Interviewer: The target is a bacterial cupin domain-containing protein. Its site spans a sheet surface, neighbouring loops and a pocket lined with aromatic residues and histidines.

Target sequence: MGVVHKHQGQQGANDWSGVDKQPYSKGGAVGGSVRVVIGPDDGANNFSVRYFEIEPGGQSSFDRHPHDHGIYILRGRAKVLIGWDVHDVGPGDVVYIAPNEQHQFESVGEEPLGFLCVVPPKEDAQEPADG

Starting minibinder: QSLLELMTEKAKEGMTNLSGMKNVAVEAMKEKHEEEGISQEEALKEYYEAMKEVSREYLGEETAKLYEDEGEESV

The two are predicted to dock like this:
Amino acid sequence: MGVVHKHQGQQGANDWSGVDKQPYSKGGAVGGSVRVVIGPDDGANNFSVRYFEIEPGGQSSFDRHPHDHGIYILRGRAKVLIGWDVHDVGPGDVVYIAPNEQHQFESVGEEPLGFLCVVPPKEDAQEPADG
Amino acid sequence: QSLLELMTEKAKEGMTNLSGMKNVAVEAMKEKHEEEGISQEEALKEYYEAMKEVSREYLGEETAKLYEDEGEESV
Repeated sequence: MGVVHKHQGQQGANDWSGVDKQPYSKGGAVGGSVRVVIGPDDGANNFSVRYFEIEPGGQSSFDRHPHDHGIYILRGRAKVLIGWDVHDVGPGDVVYIAPNEQHQFESVGEEPLGFLCVVPPKEDAQEPADG
Repeated sequence: QSLLELMTEKAKEGMTNLSGMKNVAVEAMKEKHEEEGISQEEALKEYYEAMKEVSREYLGEETAKLYEDEGEESV
């Protein structure tokens, strides 16, 4: 059954009803938090939507995954490594990261970097994808 | 010059800033890719190995813990 998570943040902050904030501290990450805005708890089988927030001067882990990522920047500014190149991004920008493409976000503005990240579910929790 | 050697030099020169150290690493890895053809997998492995060592020796206990933890969430 479908669900609506109502936005509850004020003055630029982002929060959603029924969505918990979790720490985000894997491998070199600094100043980060994550919220699974749409995921397994909603019954989502084919993708998850996660909201990452990174404090000014913080960063994500330096990652590389078998899956791709679709990203929408809601607030703040970042330097984003994608493959071998660094890009400056800000609110409204969209970012695609290919399978196995290395990436890292660095929050460089005065306000927290906030972005939505759409990924497939964890591979152990779903049926195999066909090529 | 290995990434560890370069980053150790920067730390000895007084670079203790995580963002600055990461930027040095990224630039060096890009140059190695262009000159030697290293893969992204090799670059990422070398980066984490170097950061673990440099963090332990020069960047402080709190930073070192960042590179030794195996958290579950990732971008």

How do they meet?

Designer: The binder's helices cover target Phe62 and Trp84, and its tail enters the pocket. Every structure and binding change here is a computational prediction, unconfirmed by measurement.

Interviewer: Binder Lys22 bonds to target Gln104 and Glu106, while binder Glu73 grazes target Arg50. How do Lys22 to Arg and Glu73 to Leu affect recognition?

Designer: Predicted recognition is essentially unchanged. Arginine keeps both bonds, and leucine only skims the target. The parent, our best design so far, changes only when a mutant improves on it.

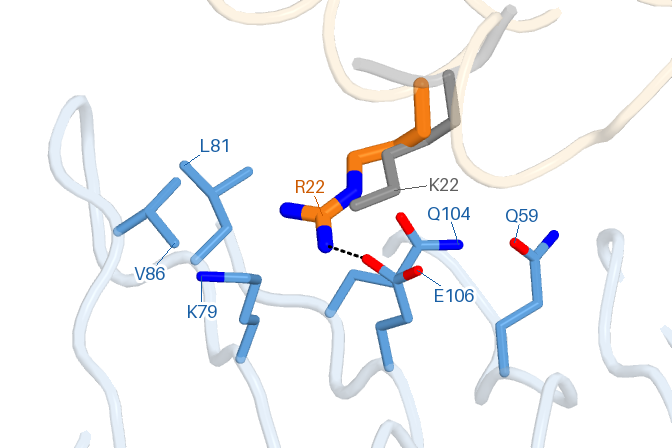
Lys22 to Arg near target Gln104 and Glu106, with the old side chain gray, the new orange and target residues blue. Only one of the repeated predictions is pictured each time, with dashes for its possible hydrogen bonds; the description keeps to bonds found in a majority of the models.

Interviewer: What do Tyr48 to His and Asp69 to Glu do to affinity? The tyrosine hydrogen-bonds to the backbone of target Gly27 and Phe62; the aspartate brushes Gly27.

Designer: They raise predicted affinity, and both carry forward. Histidine keeps only Phe62, but glutamate meets target Lys26 and bonds backbone to backbone with Gly27, perhaps compensating.

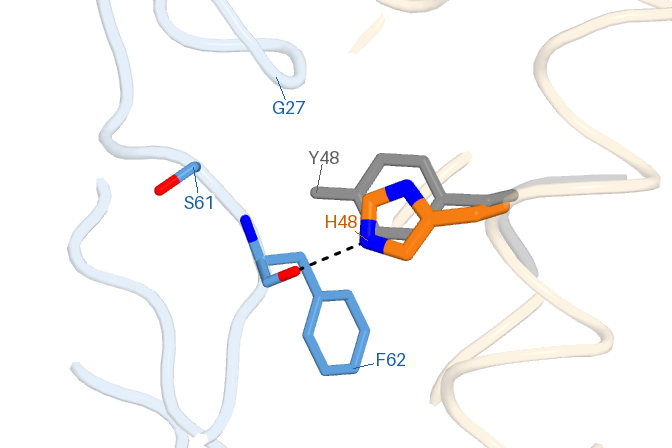
Tyr48 to His beside target Gly27 and Phe62.

Interviewer: Do Ile38 to Val, Glu69 to Asp and Glu73 to Phe improve recognition? The old residues touch target Trp84, Lys26 and, faintly, Lys122, respectively.

Designer: Yes, modelled recognition improves, making this the parent. Phenylalanine lies against target Gln22, Val34 and Val36. Valine loosens from Trp84 and aspartate keeps its predecessor's contacts, so covering that largely nonpolar patch is a plausible reason, though not isolated here.

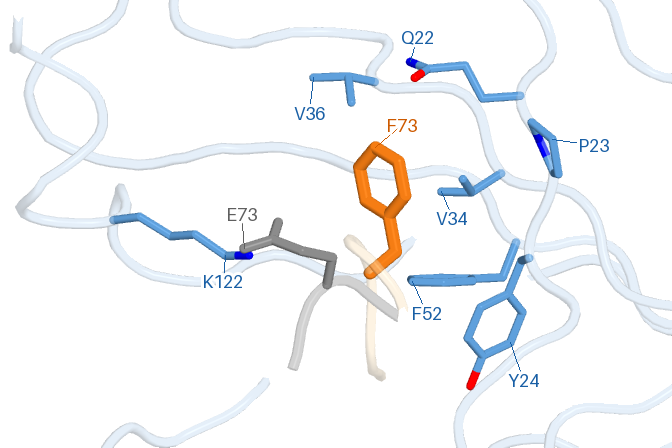
Glu73 to Phe near target Gln22, Val34 and Val36.

Interviewer: Help me understand Lys22 to Arg with His48 to Tyr. The lysine pairs with target Glu106, and the histidine bonds to target Phe62.

Designer: Predicted recognition suffers. Tyrosine regains target Gly27, but binder Asp69 loses its bond there and arginine lacks the salt bridge. Either loss could matter.

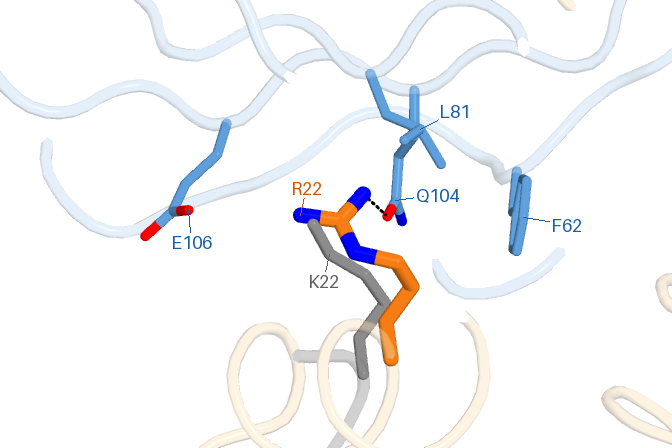
Lys22 to Arg near target Phe62, Gln104 and Glu106.

Interviewer: What happens to affinity with Leu66 to Trp, Glu70 to Tyr and Gly71 to Gln? The leucine's backbone bonds to target Gly27 and Gly28; the others graze target Lys26.

Designer: Computed affinity falls sharply. The binder cannot be placed reliably, so contacts offer no explanation.

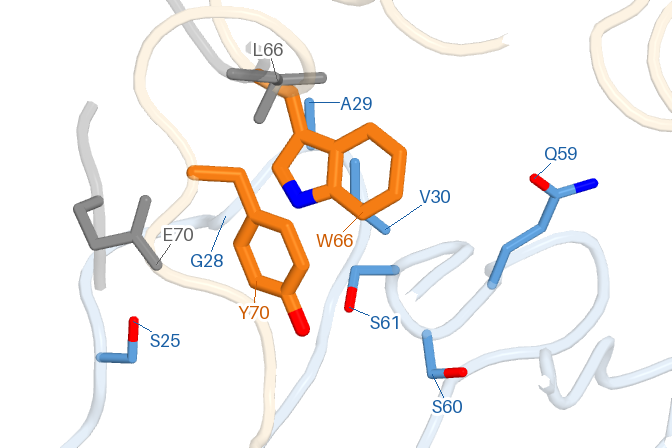
Leu66 to Trp and Glu70 to Tyr near target Ser25 and Gly28.

Interviewer: Do Leu66 to Lys, Glu70 to Val and Val75 to Ser help? The first two border that same loop; binder Val75 sits among target Tyr24, Phe52, Phe105 and Phe115.

Designer: No, predicted recognition is far worse, again without a dependable placement. Polar serine may suit that aromatic pocket poorly, but any of the three could contribute.

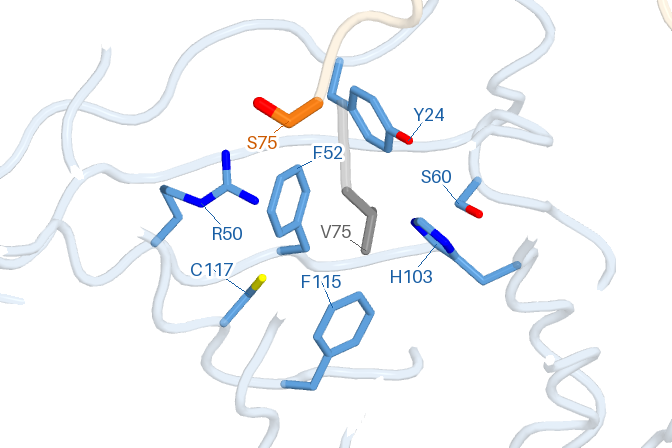
Val75 to Ser, laid onto the earlier pose, near target Tyr24 and Phe52.

Interviewer: How about Glu72 to Arg and Phe73 to Tyr? The glutamate's backbone bonds to target Lys122, and the phenylalanine covers the valine patch.

Designer: Recognition is expected to suffer. The Lys122 bond disappears and tyrosine misses target Val36, possibly loosening the tail.

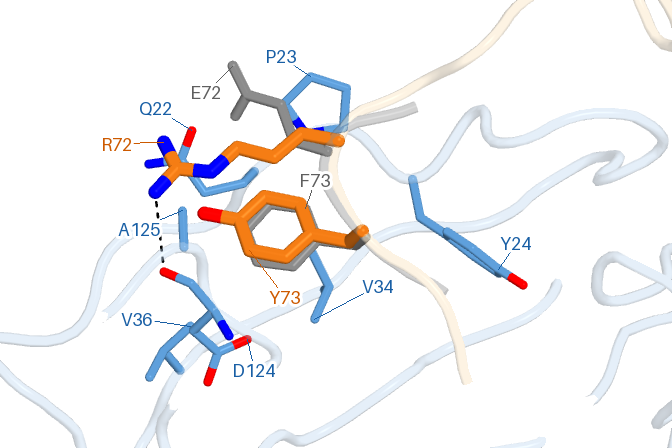
Phe73 to Tyr and Glu72 to Arg near target Val34 and Ala125.

Interviewer: What do Leu44 to Gln and Leu66 to Glu do? The first leucine touches target Phe62, Asp63 and Arg64; the second holds the target's glycine loop.

Designer: They lower modelled affinity. Glutamine trades Asp63 for target Gln102, while glutamate loses the backbone bonds, which may be the greater cost.

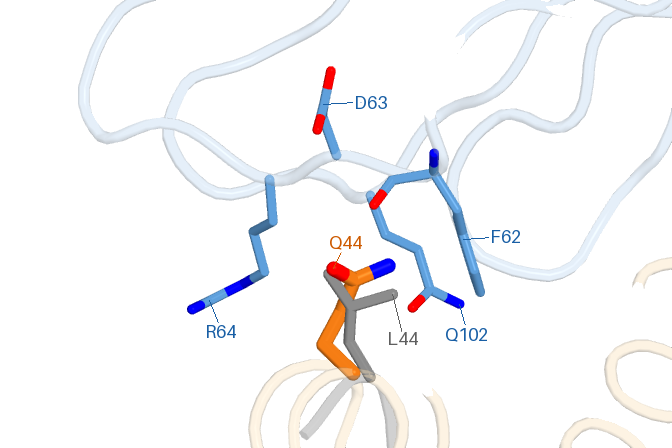
Leu44 to Gln near target Phe62, Arg64 and Gln102.

Interviewer: Do Gln1 to Met and Phe73 to Glu improve recognition? The glutamine has no lasting contact; the phenylalanine covers the valine patch.

Designer: No, predicted recognition worsens. Methionine has no partner either. Glutamate gains a salt bridge to target Arg50 but loses target Gln22 and Val36, suggesting nonpolar coverage is worth more.

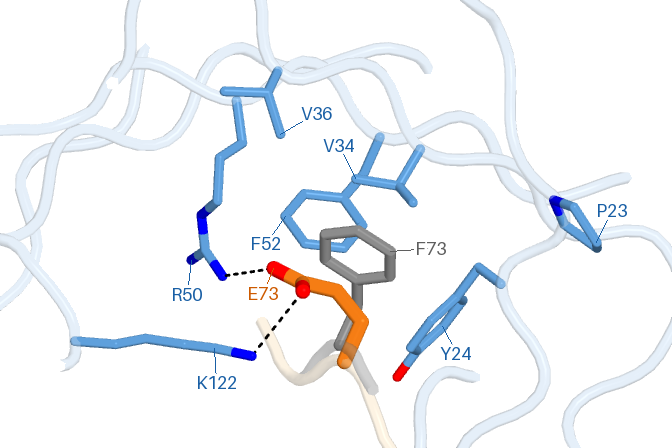
Phe73 to Glu near target Val34 and Arg50.

Interviewer: What is the effect of Lys30 to Ile and Gly71 to Ala? The lysine touches target Trp84 and pairs with Asp85; the glycine skims target Lys26.

Designer: Computed recognition suffers. Isoleucine keeps Trp84 and alanine rests against Lys26, but the salt bridge goes, as does binder Lys22's bond to target Gln104, perhaps explaining the decline.

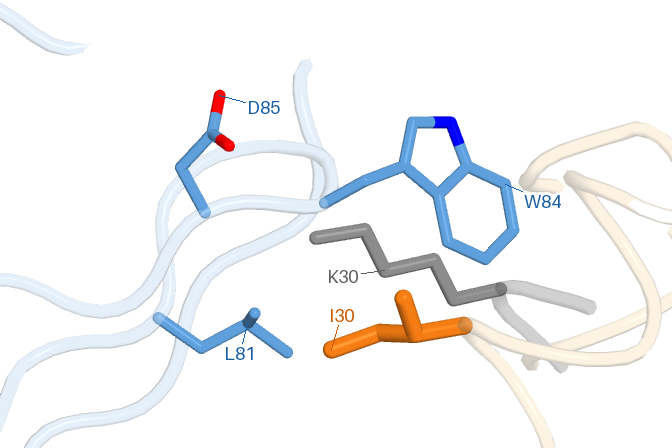
Lys30 to Ile beside target Trp84 and Asp85.

Interviewer: How does affinity respond to Lys22 to Arg and His33 to Tyr? The lysine engages target Phe62, Gln104 and Glu106; the histidine touches target Trp84.

Designer: Predicted affinity rises, and both are kept. Arginine exchanges Glu106 for target Leu81, tyrosine stays on Trp84, and binder Val26 joins it. Earlier arginine mutants bring no gain, so better packing around Trp84 may be responsible.

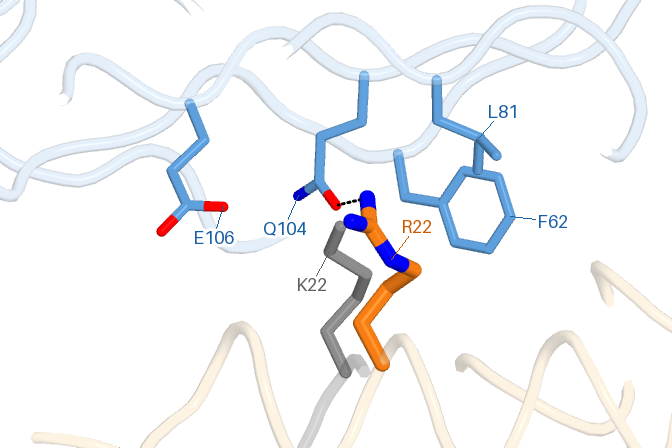
Lys22 to Arg near target Phe62, Leu81 and Gln104.

Interviewer: Do His48 to Tyr, Glu53 to Ile and Phe73 to Asp help? The histidine holds target Phe62, the glutamate nothing steadily, and the phenylalanine the valine patch.

Designer: No, modelled recognition worsens greatly and the binder shifts. Tyrosine lacks the Phe62 hydrogen bond, and aspartate leaves the patch for target Tyr24, again suggesting that charge is a poor substitute for the ring.

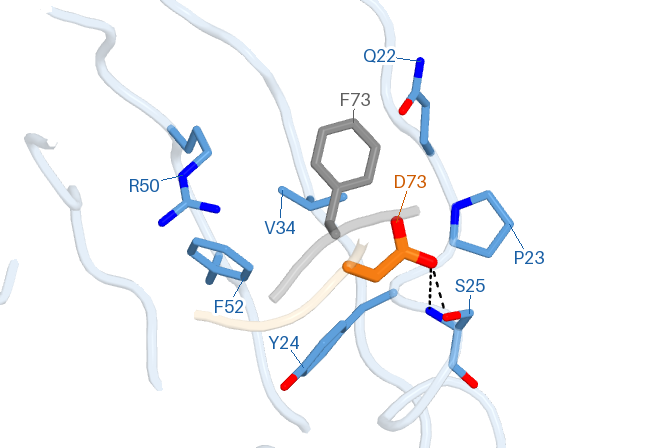
Phe73 to Asp near target Tyr24 and Val34.

Interviewer: How do Ser74 to Trp and Val75 to Tyr affect recognition? The serine's backbone bonds to target Arg50, and the valine fills the pocket.

Designer: Predicted recognition suffers badly. In a shifted pose, tryptophan takes the valine patch while tyrosine lies outside the pocket against target His67, Val119 and Lys122, probably too large to enter.

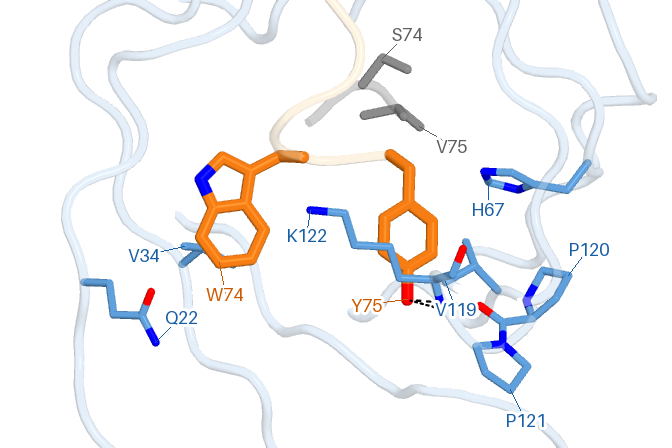
Val75 to Tyr and Ser74 to Trp near target His67 and Val34, with the old binder laid onto the new pose.

Interviewer: What do Asn23 to Asp and His48 to Tyr do to affinity? The asparagine has no stable partner; the histidine holds target Phe62.

Designer: They lower computed affinity. Aspartate stays unengaged. Tyrosine bonds to target Gly27 as binder Leu66 loses its own bond there, hinting at competition for the loop.

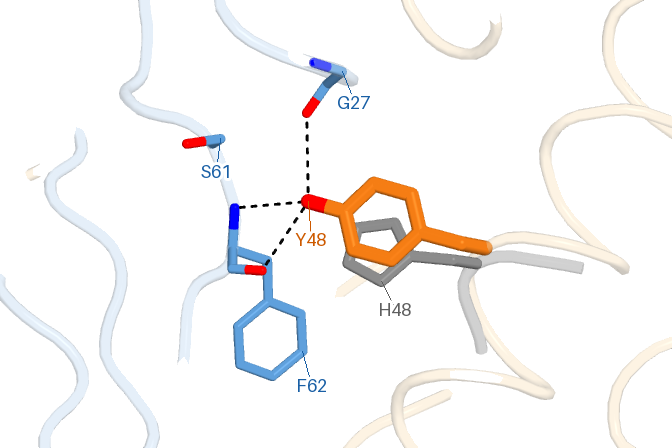
His48 to Tyr beside target Gly27 and Phe62.

Interviewer: Do Leu18 to Met, Val26 to Ala and Glu41 to Lys improve recognition? Their respective target partners are Gln59, the Phe62 and Trp84 rings, and Arg64.

Designer: No, predicted recognition is much worse. Methionine only brushes Gln59, alanine loses Phe62, and lysine forfeits the Arg64 salt bridge. These losses probably add up.

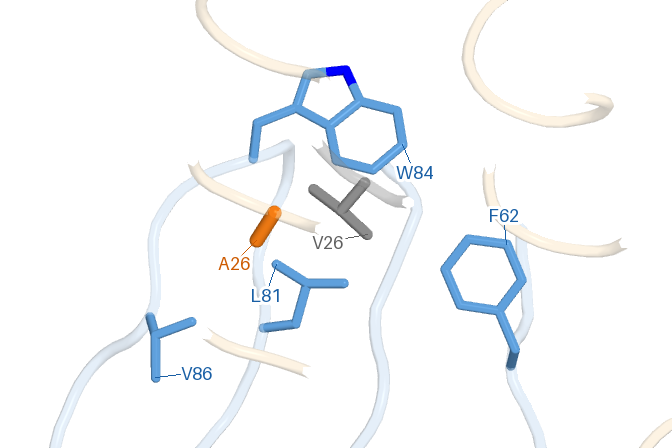
Val26 to Ala near target Phe62 and Trp84.

Interviewer: Help me with Glu41 to Gln, Lys45 to His and Gly71 to Tyr. The glutamate pairs with target Arg64, the lysine is free, and the glycine grazes target Lys26.

Designer: Modelled recognition suffers. Glutamine reduces the salt bridge to a hydrogen bond, and histidine stays free. Tyrosine bonds to target Asp63, but binder Asp69 and Val75 lose backbone bonds, perhaps outweighing that.

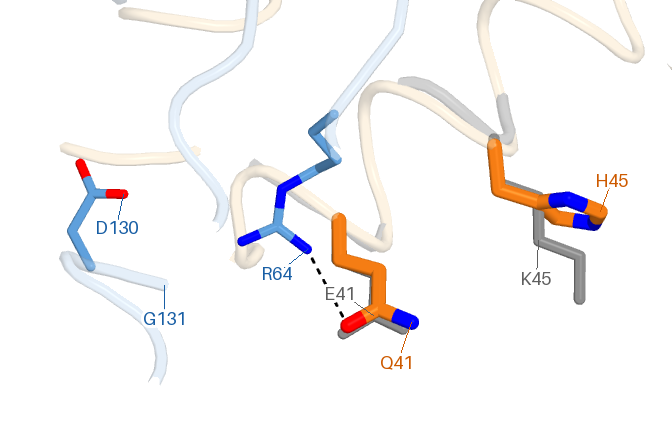
Glu41 to Gln and Lys45 to His near target Arg64 and Asp130.

Interviewer: What do Arg22 to Phe, Lys45 to His and Val75 to Arg do? The arginine touches target Phe62, Leu81 and Gln104, the lysine is free, and the valine occupies the pocket.

Designer: Predicted affinity drops steeply. Phenylalanine keeps those neighbours without hydrogen bonding. The new arginine abandons the pocket and sits near positively charged target Lys122, likely a double penalty.

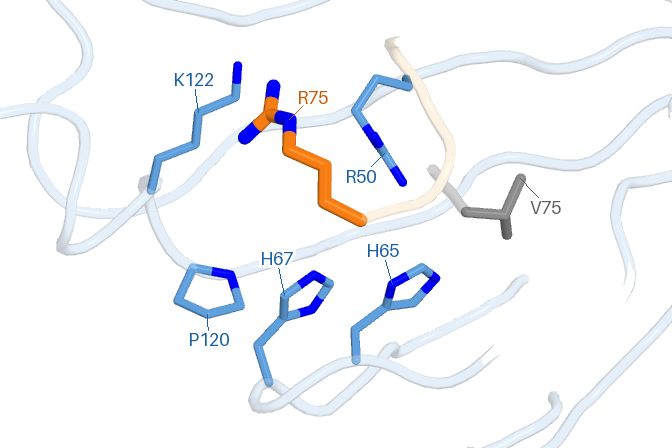
Val75 to Arg near target Lys122, with the old binder laid onto the new pose.

Interviewer: Do Ala43 to Leu and His48 to Tyr improve recognition? The alanine has no consistent contact; the histidine holds target Phe62.

Designer: Yes, computed recognition improves, and both carry forward. Tyrosine adds target Gly27, and binder Ser74 bonds to target His65. But those gains also appear alongside Asn23 to Asp, and leucine touches nothing steadily, so the contacts leave this unexplained.

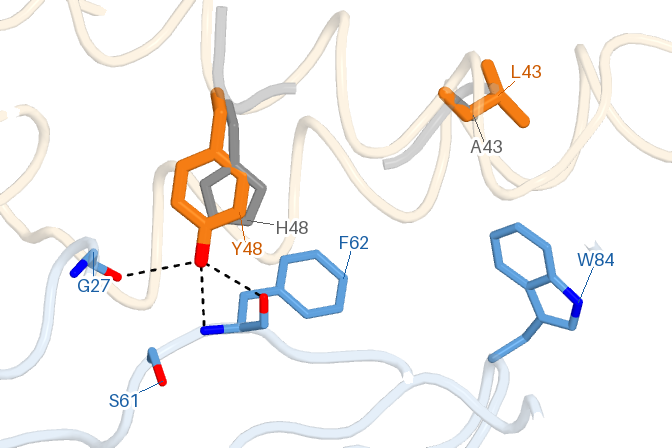
His48 to Tyr and Ala43 to Leu near target Gly27, Phe62 and Trp84.

Interviewer: What is the effect of Leu44 to Phe, Ser74 to Trp and Val75 to Trp? The leucine touches target Phe62, the serine bonds to target Arg50 and His65, and the valine fills the pocket.

Designer: Predicted recognition suffers. Phenylalanine reaches more neighbours, but the binder shifts, with one tryptophan on the valine patch and the terminal one outside the pocket, presumably too bulky.

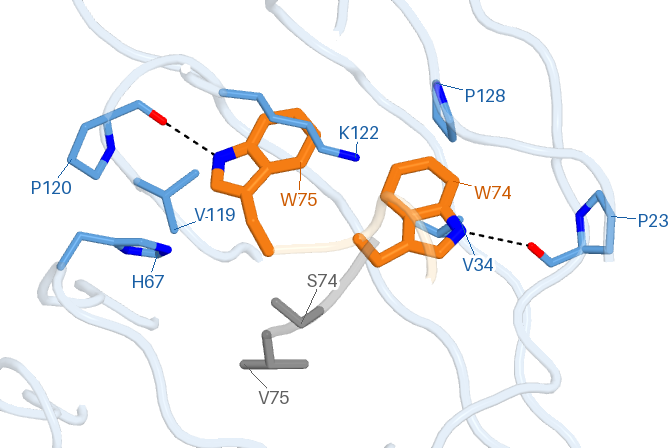
Val75 to Trp and Ser74 to Trp near target His67 and Val34, with the old binder laid onto the new pose.

Interviewer: Which design is best overall?

Designer: The current parent, predicted to bind far better than the start. It carries Lys22 to Arg, His33 to Tyr, Ile38 to Val, Ala43 to Leu and Glu73 to Phe.

Final sequence: QSLLELMTEKAKEGMTNLSGMRNVAVEAMKEKYEEEGVSQEELLKEYYEAMKEVSREYLGEETAKLYEDEGEFSV

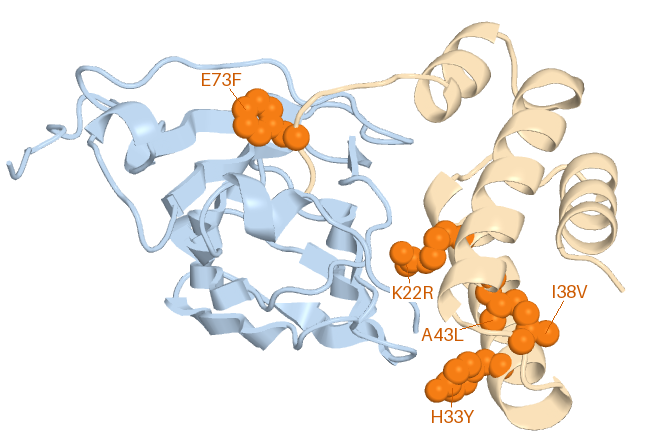
The final complex, with the target pale blue, the binder pale orange and side chains changed from the start as orange spheres.

Interviewer: What does this target want from a binder?

Designer: The predictions favor a compact nonpolar residue in the pocket: binder Val75, whose backbone bonds to the target's histidines. Beside it, they favor small, polar Ser74 and nonpolar Phe73 over the target's valine patch.

On the helices, binder Arg22, Val26, Met29, Lys30, Tyr33, Leu44, Tyr47 and Tyr48 surround target Phe62 and Trp84 with rings and aliphatic chains. Hydrogen bonds tie binder Arg22 to target Gln104, and binder Tyr48 and Leu66 to the glycine loop. The preferred residues at binder positions 22 and 48 appear to depend on context.

Because the mutations come in groups, individual effects remain inferences. Still, the predictions argue against bulky or polar replacements at binder position 75, acids at 73, and changes that loosen the backbone's hold on the target's glycine loop.